# Designing a minibinder for TsaE

The target is the tRNA threonylcarbamoyladenosine biosynthesis protein TsaE from Candidatus Amesbacteria.

Target sequence, possibly one domain of the protein: MVIHSHKELIKLAKDILGLHPEIIALSGPLGAGKTTLTKEIAKQLGITENIISPTYVLETEYKIPDSDKLFIHIDCYRMETLNELIRLGIEKRINQNNIIVIEWADKFPEFFKKYSTTYVNISLGGDENERTIEIV

Starting binder sequence: QPFILLPLLNNPTPKDLEELQERFEEFREEDEAFEAEAKENGGDSDEDFRRDLRFEQENDEYQRVIHQMEIQLR

Computed backbone of the complex, before any changes:
């Protein structure tokens, strides 16, 4: 699908959540909109905190309102090894039935194949605000 | 403006990294202020969408260049 507007971003976030994902694996070039989509997914879950890219801290967590689930945001960009991801306790968090958004997940593709992973690939479109989205 | 910071990778020093990290912190403070203001206004406009994409692009460029400097200075 192609998005150009905030209305279409809202629909995309709702469509992704309608798949009941455990792991949302975001891929795409720098500035593609991975964090922008993550913010909208969090908004659709009712999260009111500011969502900030976790690139330096690697991981942030947010409580999902009216739920015992966490919304977990991970950025693999700076990770050099799979062990760095495992040391965050990702395997335990998956087993706790949380919603986990992972930017740059394509750095560790074999790891995420073991789980119920929704892959979202974002590519640049014909203008600065156009994005092409593939959900697998 | 992707890669506007790329020339800084030409022979960087530890001071160059510190200055770039300070610039990035200032940028992130500005982004946080805009995010707080957008949430007060609903945050649903196409202008908010375009601004979020621009801030994400600039944030990603800072992080890429800072990371590459860290590698070069090892």
């Amino acid at each position: 699908m192609v998005i150009h507007s905030h209305k279409e971003l809202i629909k995309l976030a709702k469509d992704i959540l309608g798949l009941h994902p455990e792991i949302i694996a975001l891929s795409g070039p720098l500035g593609a909109g991975k964090t922008t989509l993550t913010k909208e997914i969090a908004k659709q879950l009712g999260i009111t905190e500011n969502i900030i890219s976790p690139t330096y801290v690697l991981e942030t967590e947010y409580k999902i309102p009216d739920s015992d689930k966490l919304f977990i945001h991970i950025d693999c960009y700076r990770m050099e090894t799979l062990n760095e991801l495992i040391r965050l306790g990702i395997e335990k968090r998956i087993n706790q039935n949380n919603i986990i958004v992972i930017e740059w997940a394509d750095k560790f593709p074999e790891f995420f194949k073991k789980y119920s992973t929704t892959y979202v690939n974002i590519s640049l479109g014909g203008d600065e605000n156009e994005r092409t989205i593939e959900i697998v | 403006q992707p890669f506007i910071l790329l020339p800084l990778l030409n022979n960087p020093t530890p001071k160059d990294l510190e200055e770039l990290q300070e610039r990035f912190e200032e940028f992130r403070e500005e982004d946080e202020a805009f995010e707080a203001e957008a949430k007060e206004n609903g945050g649903d406009s196409d202008e908010d969408f375009r601004r979020d994409l621009r801030f994400e692009q600039e944030n990603d460029e800072y992080q890429r260049v800072i990371h590459q400097m860290e590698i070069q200075l090892r």

All structures and binding changes here are computed predictions, not measurements.

1. In the starting binder, Arg54 forms a salt bridge with target Glu128, while Glu56 hydrogen-bonds to the target backbone from Gly33 through Thr36 and to the Thr36 side chain. Does R54Q with E56Y strengthen the binder's hold? No, predicted binding gets far weaker, and the starting binder remains the current lead. The new design cannot be placed reliably on the target. A bulky tyrosine probably cannot replace a carboxylate nestled against several backbone amides, though the two substitutions are not tested separately.

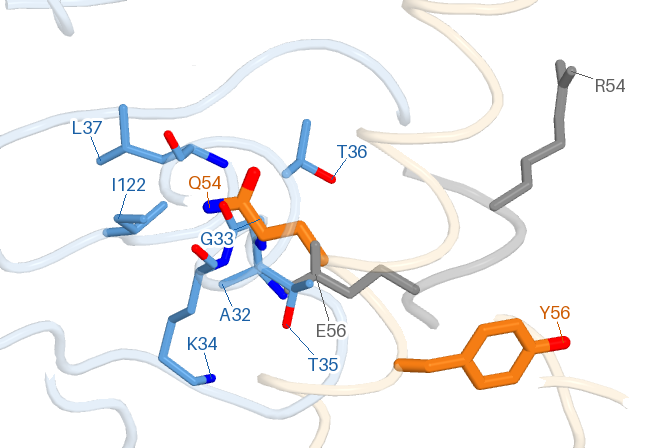
E56Y and R54Q overlaid on the earlier pose near target Ala32 through Leu37, with old side chains gray, new ones orange and target residues blue. The close-ups each come from a single predicted structure, whose polar contacts are dashed; a bond that most other predictions lack is treated as absent in the text.

2. Binder Asp60 rests against target Leu30 and hydrogen-bonds to the backbone of target Gly31. With D60I, is binding tightened or loosened? Greatly loosened, by the look of the prediction, so the substitution is dropped. No dependable bound arrangement emerges. Isoleucine's side chain cannot accept a hydrogen bond, which suggests that the link to the backbone matters more than extra hydrophobic surface.

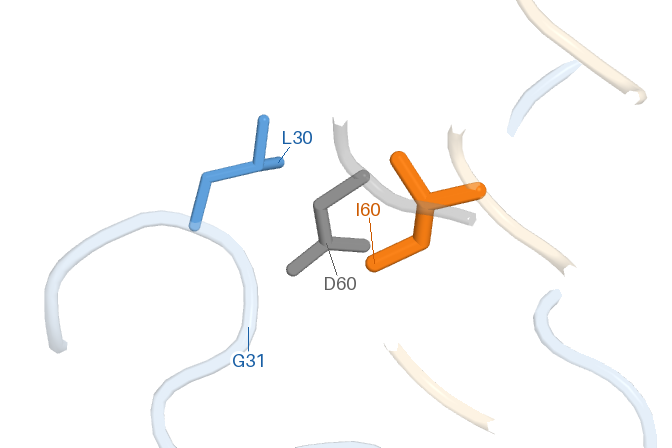
D60I beside target Leu30 and Gly31.

3. Binder Asp52 grazes target Thr36, and binder Arg64 lies against target Leu30. Which binds more tightly, a design with D52E and R64Q or the current lead? Neither; they are predicted to be about equivalent, and the lead stays. Glu52 meets target Thr36 and forms a salt bridge with target Lys39, while Gln64 touches target Leu30 and Tyr77. These added contacts bring no evident benefit.

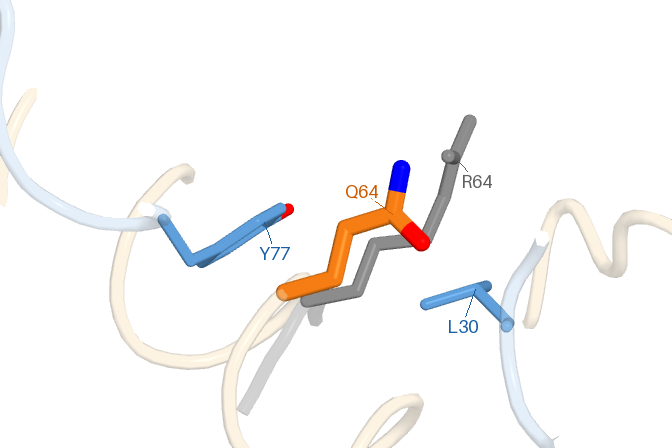
R64Q beside target Leu30 and Tyr77.

4. Binder Phe49 sits among target His4, Ser5, His6, Leu9 and Thr36. Which direction does affinity move with F49Y? Predicted affinity stays about where it is, so phenylalanine is kept. Tyr49 holds most of the same contacts but exchanges target Thr36 for Asn129, hydrogen-bonding to its backbone. The ring common to both residues probably does most of the work.

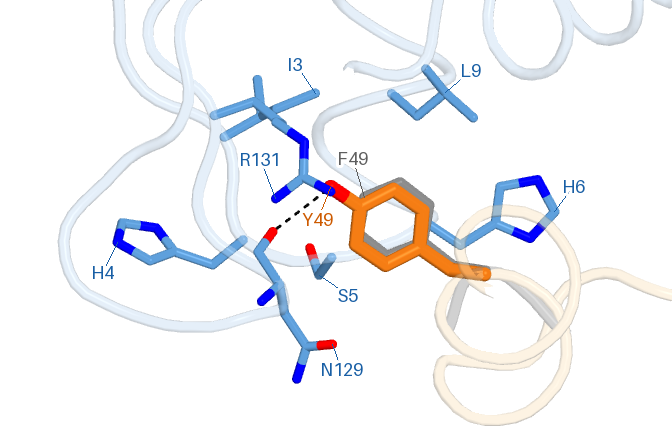
F49Y among target His4, Ser5, His6, Leu9 and Asn129.

5. On the binder's second helix, Phe24 leans on target Tyr56, and Arg28 brushes target Ile52 and Ser53. If F24Y and R28K are the only differences from the current lead, does binding remain the same? Yes, modelled binding is about the same, and neither is adopted. Neither new residue keeps a steady target contact, while binder Phe3 gains one with target Leu30. The lost contacts may be minor, or the new one may compensate.

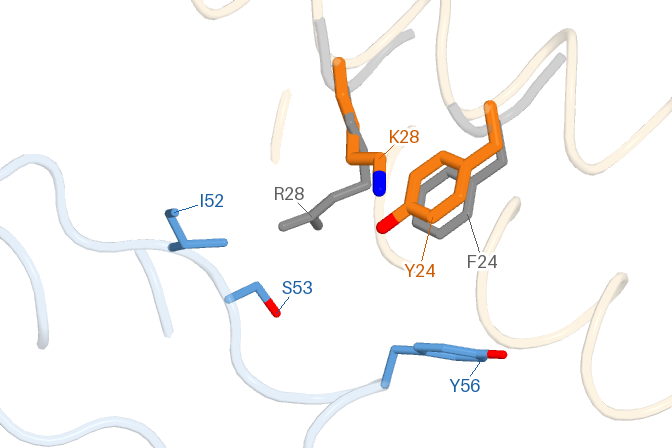
F24Y and R28K with target Ile52, Ser53 and Tyr56.

6. Binder Glu35, also on the second helix, forms a salt bridge with target Lys39. Does E35Q strengthen the binder's hold? No, predicted binding stays roughly where it is, and the lead is unchanged. Gln35 only skims target Lys39 and Asn50. The salt bridge seems to contribute little, perhaps because water competes for both charges.

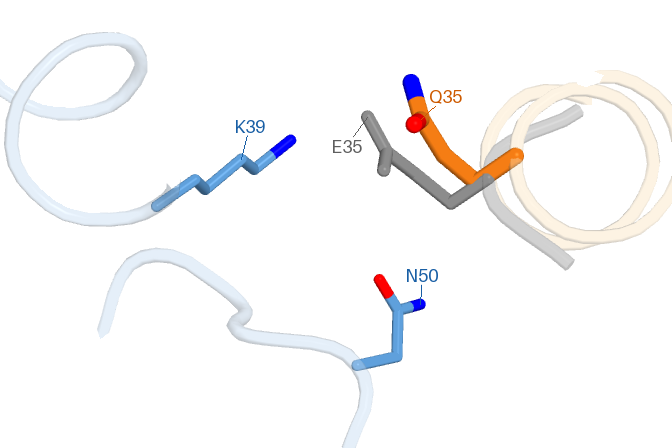
E35Q near target Lys39 and Asn50.

7. Arg64, on the binder's third helix, contacts target Leu30. With R64M, is binding tightened or loosened? Tightened, according to the prediction, and this design becomes the current lead. Met64 lies against both Leu30 and Tyr77 of the target. Glutamine reaches the same pair in design 3 without a gain, albeit alongside D52E, so the likely advantage is a nonpolar side chain that better matches these aliphatic and aromatic surfaces.

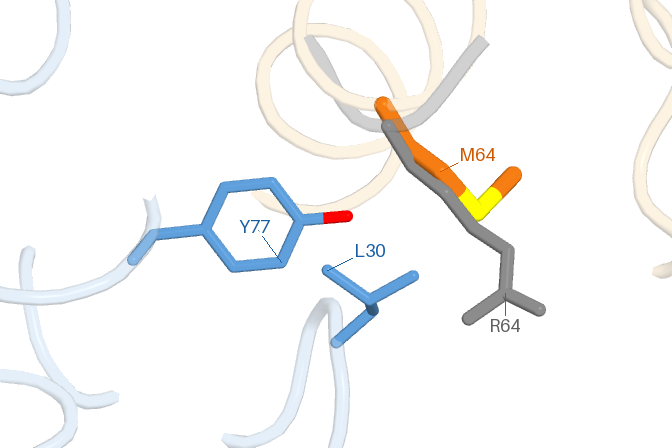
R64M beside target Leu30 and Tyr77.

8. Asp44, in a binder loop, touches target His6, hydrogen-bonds to it through its own backbone, and pairs with target Lys43. Compare D44S with the current lead: which binds more tightly? Neither; they look equivalent in the model, so Asp44 stays. Ser44 loses the salt bridge, keeps the backbone bond and adds another hydrogen bond to His6. The backbone may matter more here than the side chain.

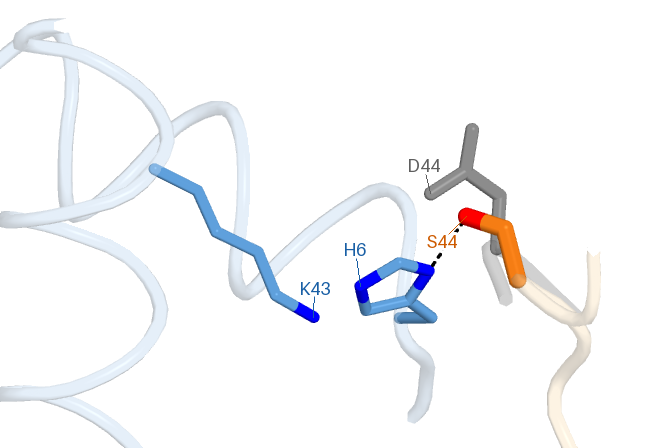
D44S with target His6 and Lys43.

9. The backbone of neighbouring binder Gly43 also hydrogen-bonds to target His6. Which way does affinity move with G43T? Essentially nowhere in the prediction, and glycine is retained. Thr43 has no lasting target contact. Binder Asp44 loses its backbone bond to His6, and binder Lys39 its bonds to target Thr48 and Asn50, while binder Ser45 now touches His6. The loop seems able to rearrange at little cost.

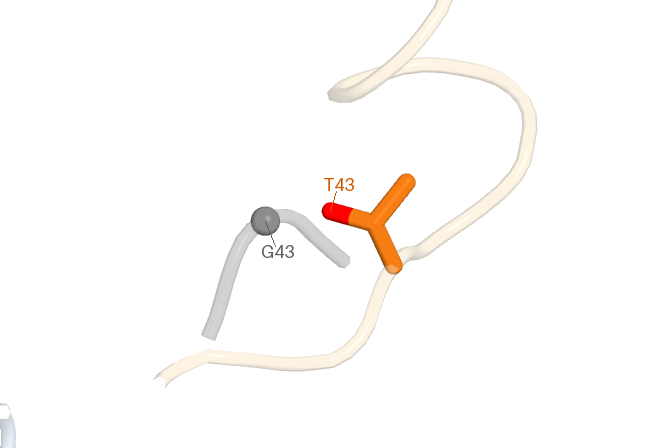
G43T, with the old binder laid onto the new pose.

10. Binder Phe49 covers the target patch around His6 and Leu9, while binder Asp60 contacts target Leu30 and the Gly31 backbone. With F49Y and D60E as the only changes, does binding remain the same? Yes, computed binding is much the same, and the lead stands. Tyr49 again bonds to the backbone of target Asn129. Glu60 preserves aspartate's contacts and adds a salt bridge to target Lys34, but lies near target Glu103, whose like charge may cancel the benefit.

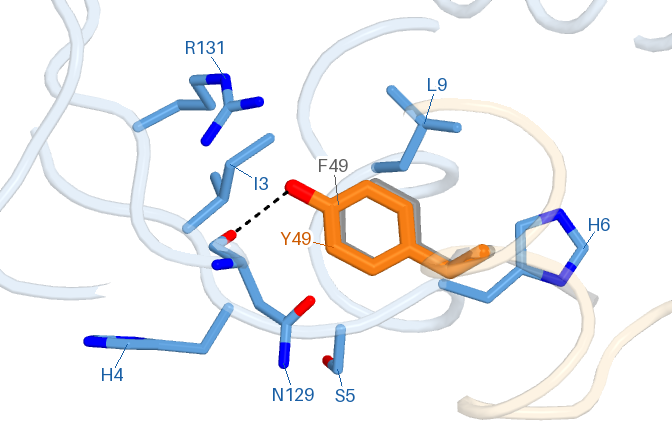
F49Y with target Ile3 through His6, Leu9 and Asn129.

11. Binder Lys39 hydrogen-bonds to target Asn50 and the backbone of target Thr48 and Glu49, and binder Leu53 nestles against target Thr36 and Arg131. Does K39S with L53N strengthen the hold? No, predicted binding gets far weaker, and both are discarded. Ser39 makes no stable contact, Asn53 trades leucine's packing for a hydrogen bond to target Asn129, and binder Asp46 leaves target Ser5. Lost hydrophobic packing is a plausible cause, since binder Lys39 sheds bonds harmlessly in design 9, but neither substitution is isolated.

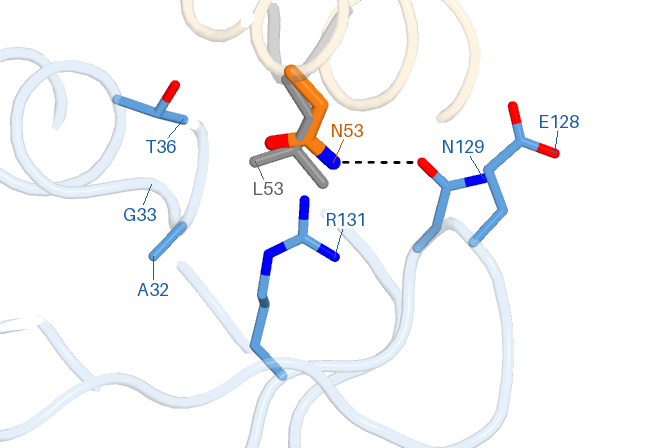
L53N among target Thr36, Asn129 and Arg131.

12. Binder Asp44 still contacts target His6 and forms a salt bridge with target Lys43. With D44E, is binding tightened or loosened? Seemingly neither in the model, so the lead is kept. Glu44 retains the packing and backbone bond to His6 but loses the salt bridge. As with serine, that charge pair appears dispensable.

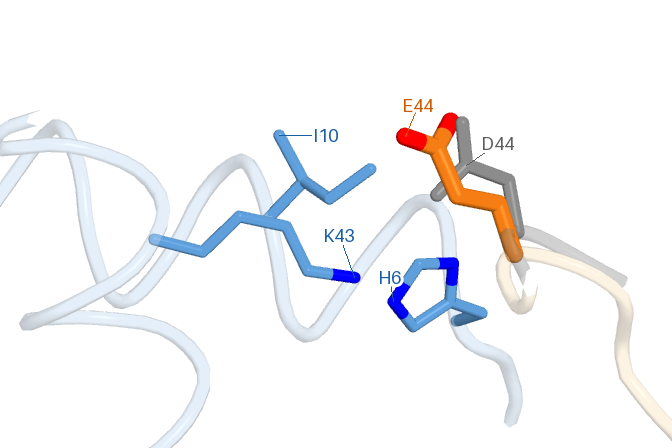
D44E near target His6, Ile10 and Lys43.

13. Binder Glu35 still pairs with target Lys39 now that the binder carries Met64. Which binds more tightly, an E35Q design on this background or the current lead? Neither; the predictions look equivalent, and Glu35 stays. Gln35 makes only glancing contact with target Asn50, and binder Lys39 loses its hydrogen bond to that residue. Again, the charge at binder position 35 seems to add little.

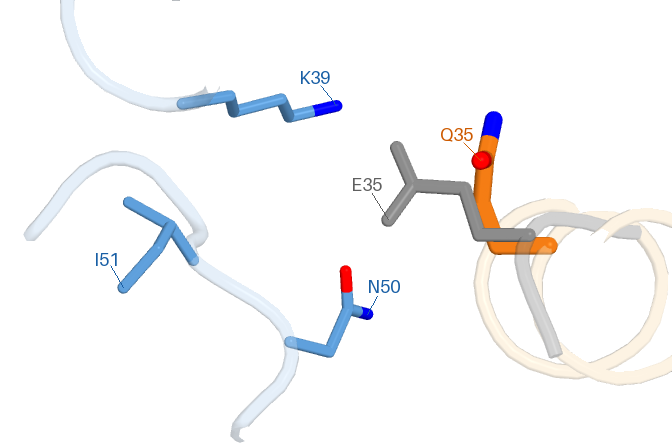
E35Q with target Lys39, Asn50 and Ile51.

14. On the binder's second helix, Asp31 scarcely reaches target Lys39, and Glu32 grazes target Asn50 and Ile52. Which direction does affinity move with D31W and E32L? Upward in the prediction, and both enter the current lead. Trp31 settles against target Thr35 and Ile52, and Leu32 also meets Ile52. Binder Arg28 gains contact with target Ile52, binder Glu35 with target Asn50, and binder Asp52 forms a salt bridge with target Lys39. Covering the target's isoleucine with nonpolar side chains probably helps, though each substitution's share is unknown.

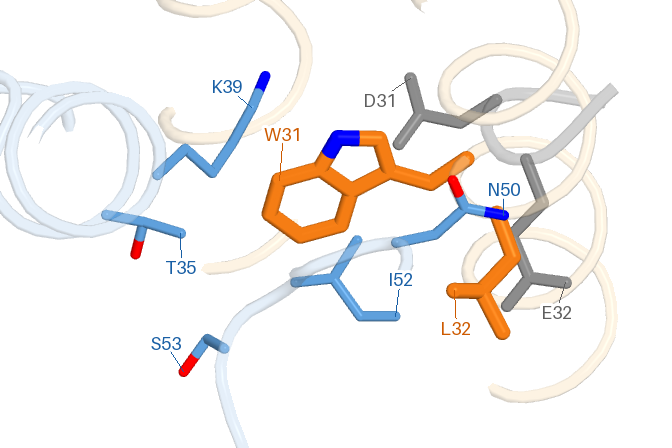
D31W and E32L with target Thr35, Lys39, Asn50 and Ile52.

15. Binder Glu35 and Asp52 now both pair with target Lys39, and they touch target Asn50 and Thr36, respectively. If E35Q and D52S are the only differences, does binding remain the same? No, it is predicted to increase, making this the current lead. Gln35 keeps its packing and hydrogen-bonds to the backbone of target Ile51, while Ser52 hydrogen-bonds to target Thr36. Binder Gly43 and Arg54 regain links to target His6 and Glu128, respectively, and binder Lys39 loses its bond to target Asn50. Neutral groups may cost less to bury than carboxylates. E35Q alone changes little in earlier designs, so the gain could reflect D52S, the pair or their new neighbours.

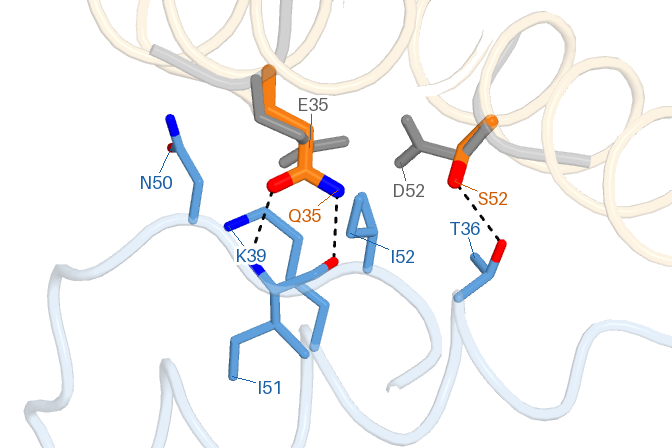
E35Q and D52S with target Thr36, Lys39, Asn50 and Ile51.

16. Binder Phe24 rests on target Thr55 and Tyr56, and binder Gln35 contacts target Lys39, Asn50 and the Ile51 backbone. Does F24Q with Q35M strengthen the hold? No, modelled binding gets weaker, so the lead stays. Gln24 replaces ring packing with a hydrogen bond to Tyr56, while Met35 touches glutamine's three partners without the backbone bond. Binder Arg28 and Gln63 lose contacts with target Thr55, and Gln63 also with target Arg78, though binder Asp44 gains a bond to target His6. Either substitution could account for the decline.

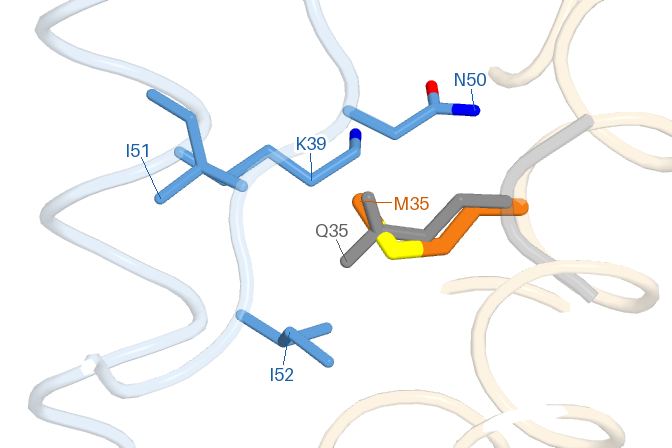
Q35M beside target Lys39, Asn50, Ile51 and Ile52.

17. Binder Leu32 touches target Ile52, and binder Phe49 spans target His4, Ser5, His6, Leu9 and Thr36. With L32Q and F49A, is binding tightened or loosened? Greatly loosened in the prediction, and neither is kept. Gln32 still touches Ile52 and adds hydrogen bonds to target Asn50, but Ala49 has no consistent contact. Binder Arg28, Ser52 and Leu53 each lose a contact too. The missing ring is the likelier cause, although a cost from L32Q cannot be excluded.

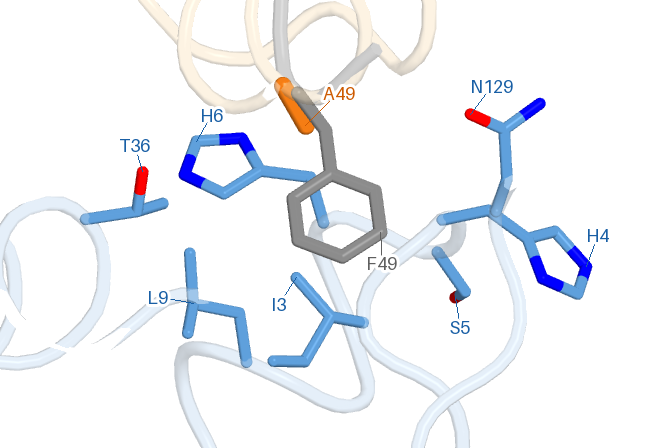
F49A with target His4, Ser5, His6, Leu9 and Thr36.

18. Binder Leu53 sits against target Thr36 and Arg131, and binder Glu70 forms a salt bridge with target Arg78. Compare a design carrying L53V and E70K with the current lead: which binds more tightly? The current lead does, by a wide predicted margin, and it is retained. The new design has no trustworthy placement from which to read contacts. Valine may be too short to fill leucine's space, lysine may repel Arg78, or both may contribute.

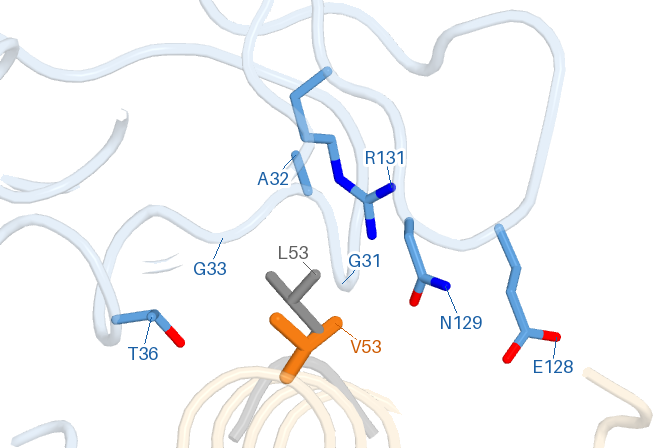
L53V near target Gly33, Thr36, Asn129 and Arg131.

The best overall is design 15, which carries D31W, E32L, E35Q, D52S and R64M and is predicted to bind far better than the starting binder.

Final binder sequence: QPFILLPLLNNPTPKDLEELQERFEEFREEWLAFQAEAKENGGDSDEDFRRSLRFEQENDEYQMVIHQMEIQLR

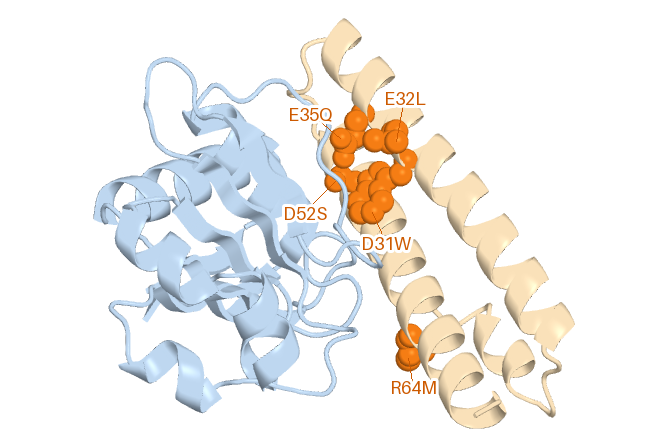
The final complex, with the target pale blue, the binder pale orange and side chains that differ from the start as orange spheres.

Against this target, the predictions favor a third helix that presents carboxylates to the target backbone between Gly31 and Thr36. Binder Glu56 hydrogen-bonds along this stretch, and position 60 takes aspartate or glutamate but not isoleucine. Nearby, they favor an aromatic ring at binder position 49, either phenylalanine or tyrosine, and leucine at 53. The evidence for needing these side chains at 49, 53 and 56 comes from paired substitutions, so it is less direct than at 60.

Around this core, the predictions favor nonpolar side chains facing nonpolar target surfaces: methionine at binder position 64 against target Leu30 and Tyr77, and tryptophan with leucine at 31 and 32 over target Ile52. With these in place, the neutral hydrogen-bonding pair of binder Gln35 and Ser52 is preferred to two acids. Binder loop positions 43 and 44 tolerate the changes tried but yield no predicted gain.

The predictions argue against replacing the backbone-binding acids with bulky uncharged residues, shrinking binder Phe49 or Leu53, or making position 53 polar. They also suggest caution over reversing the charge of binder Glu70, or removing the ring at 24 together with the amide at 35. An extra salt bridge or hydrogen bond is not, by itself, a reason to expect tighter binding.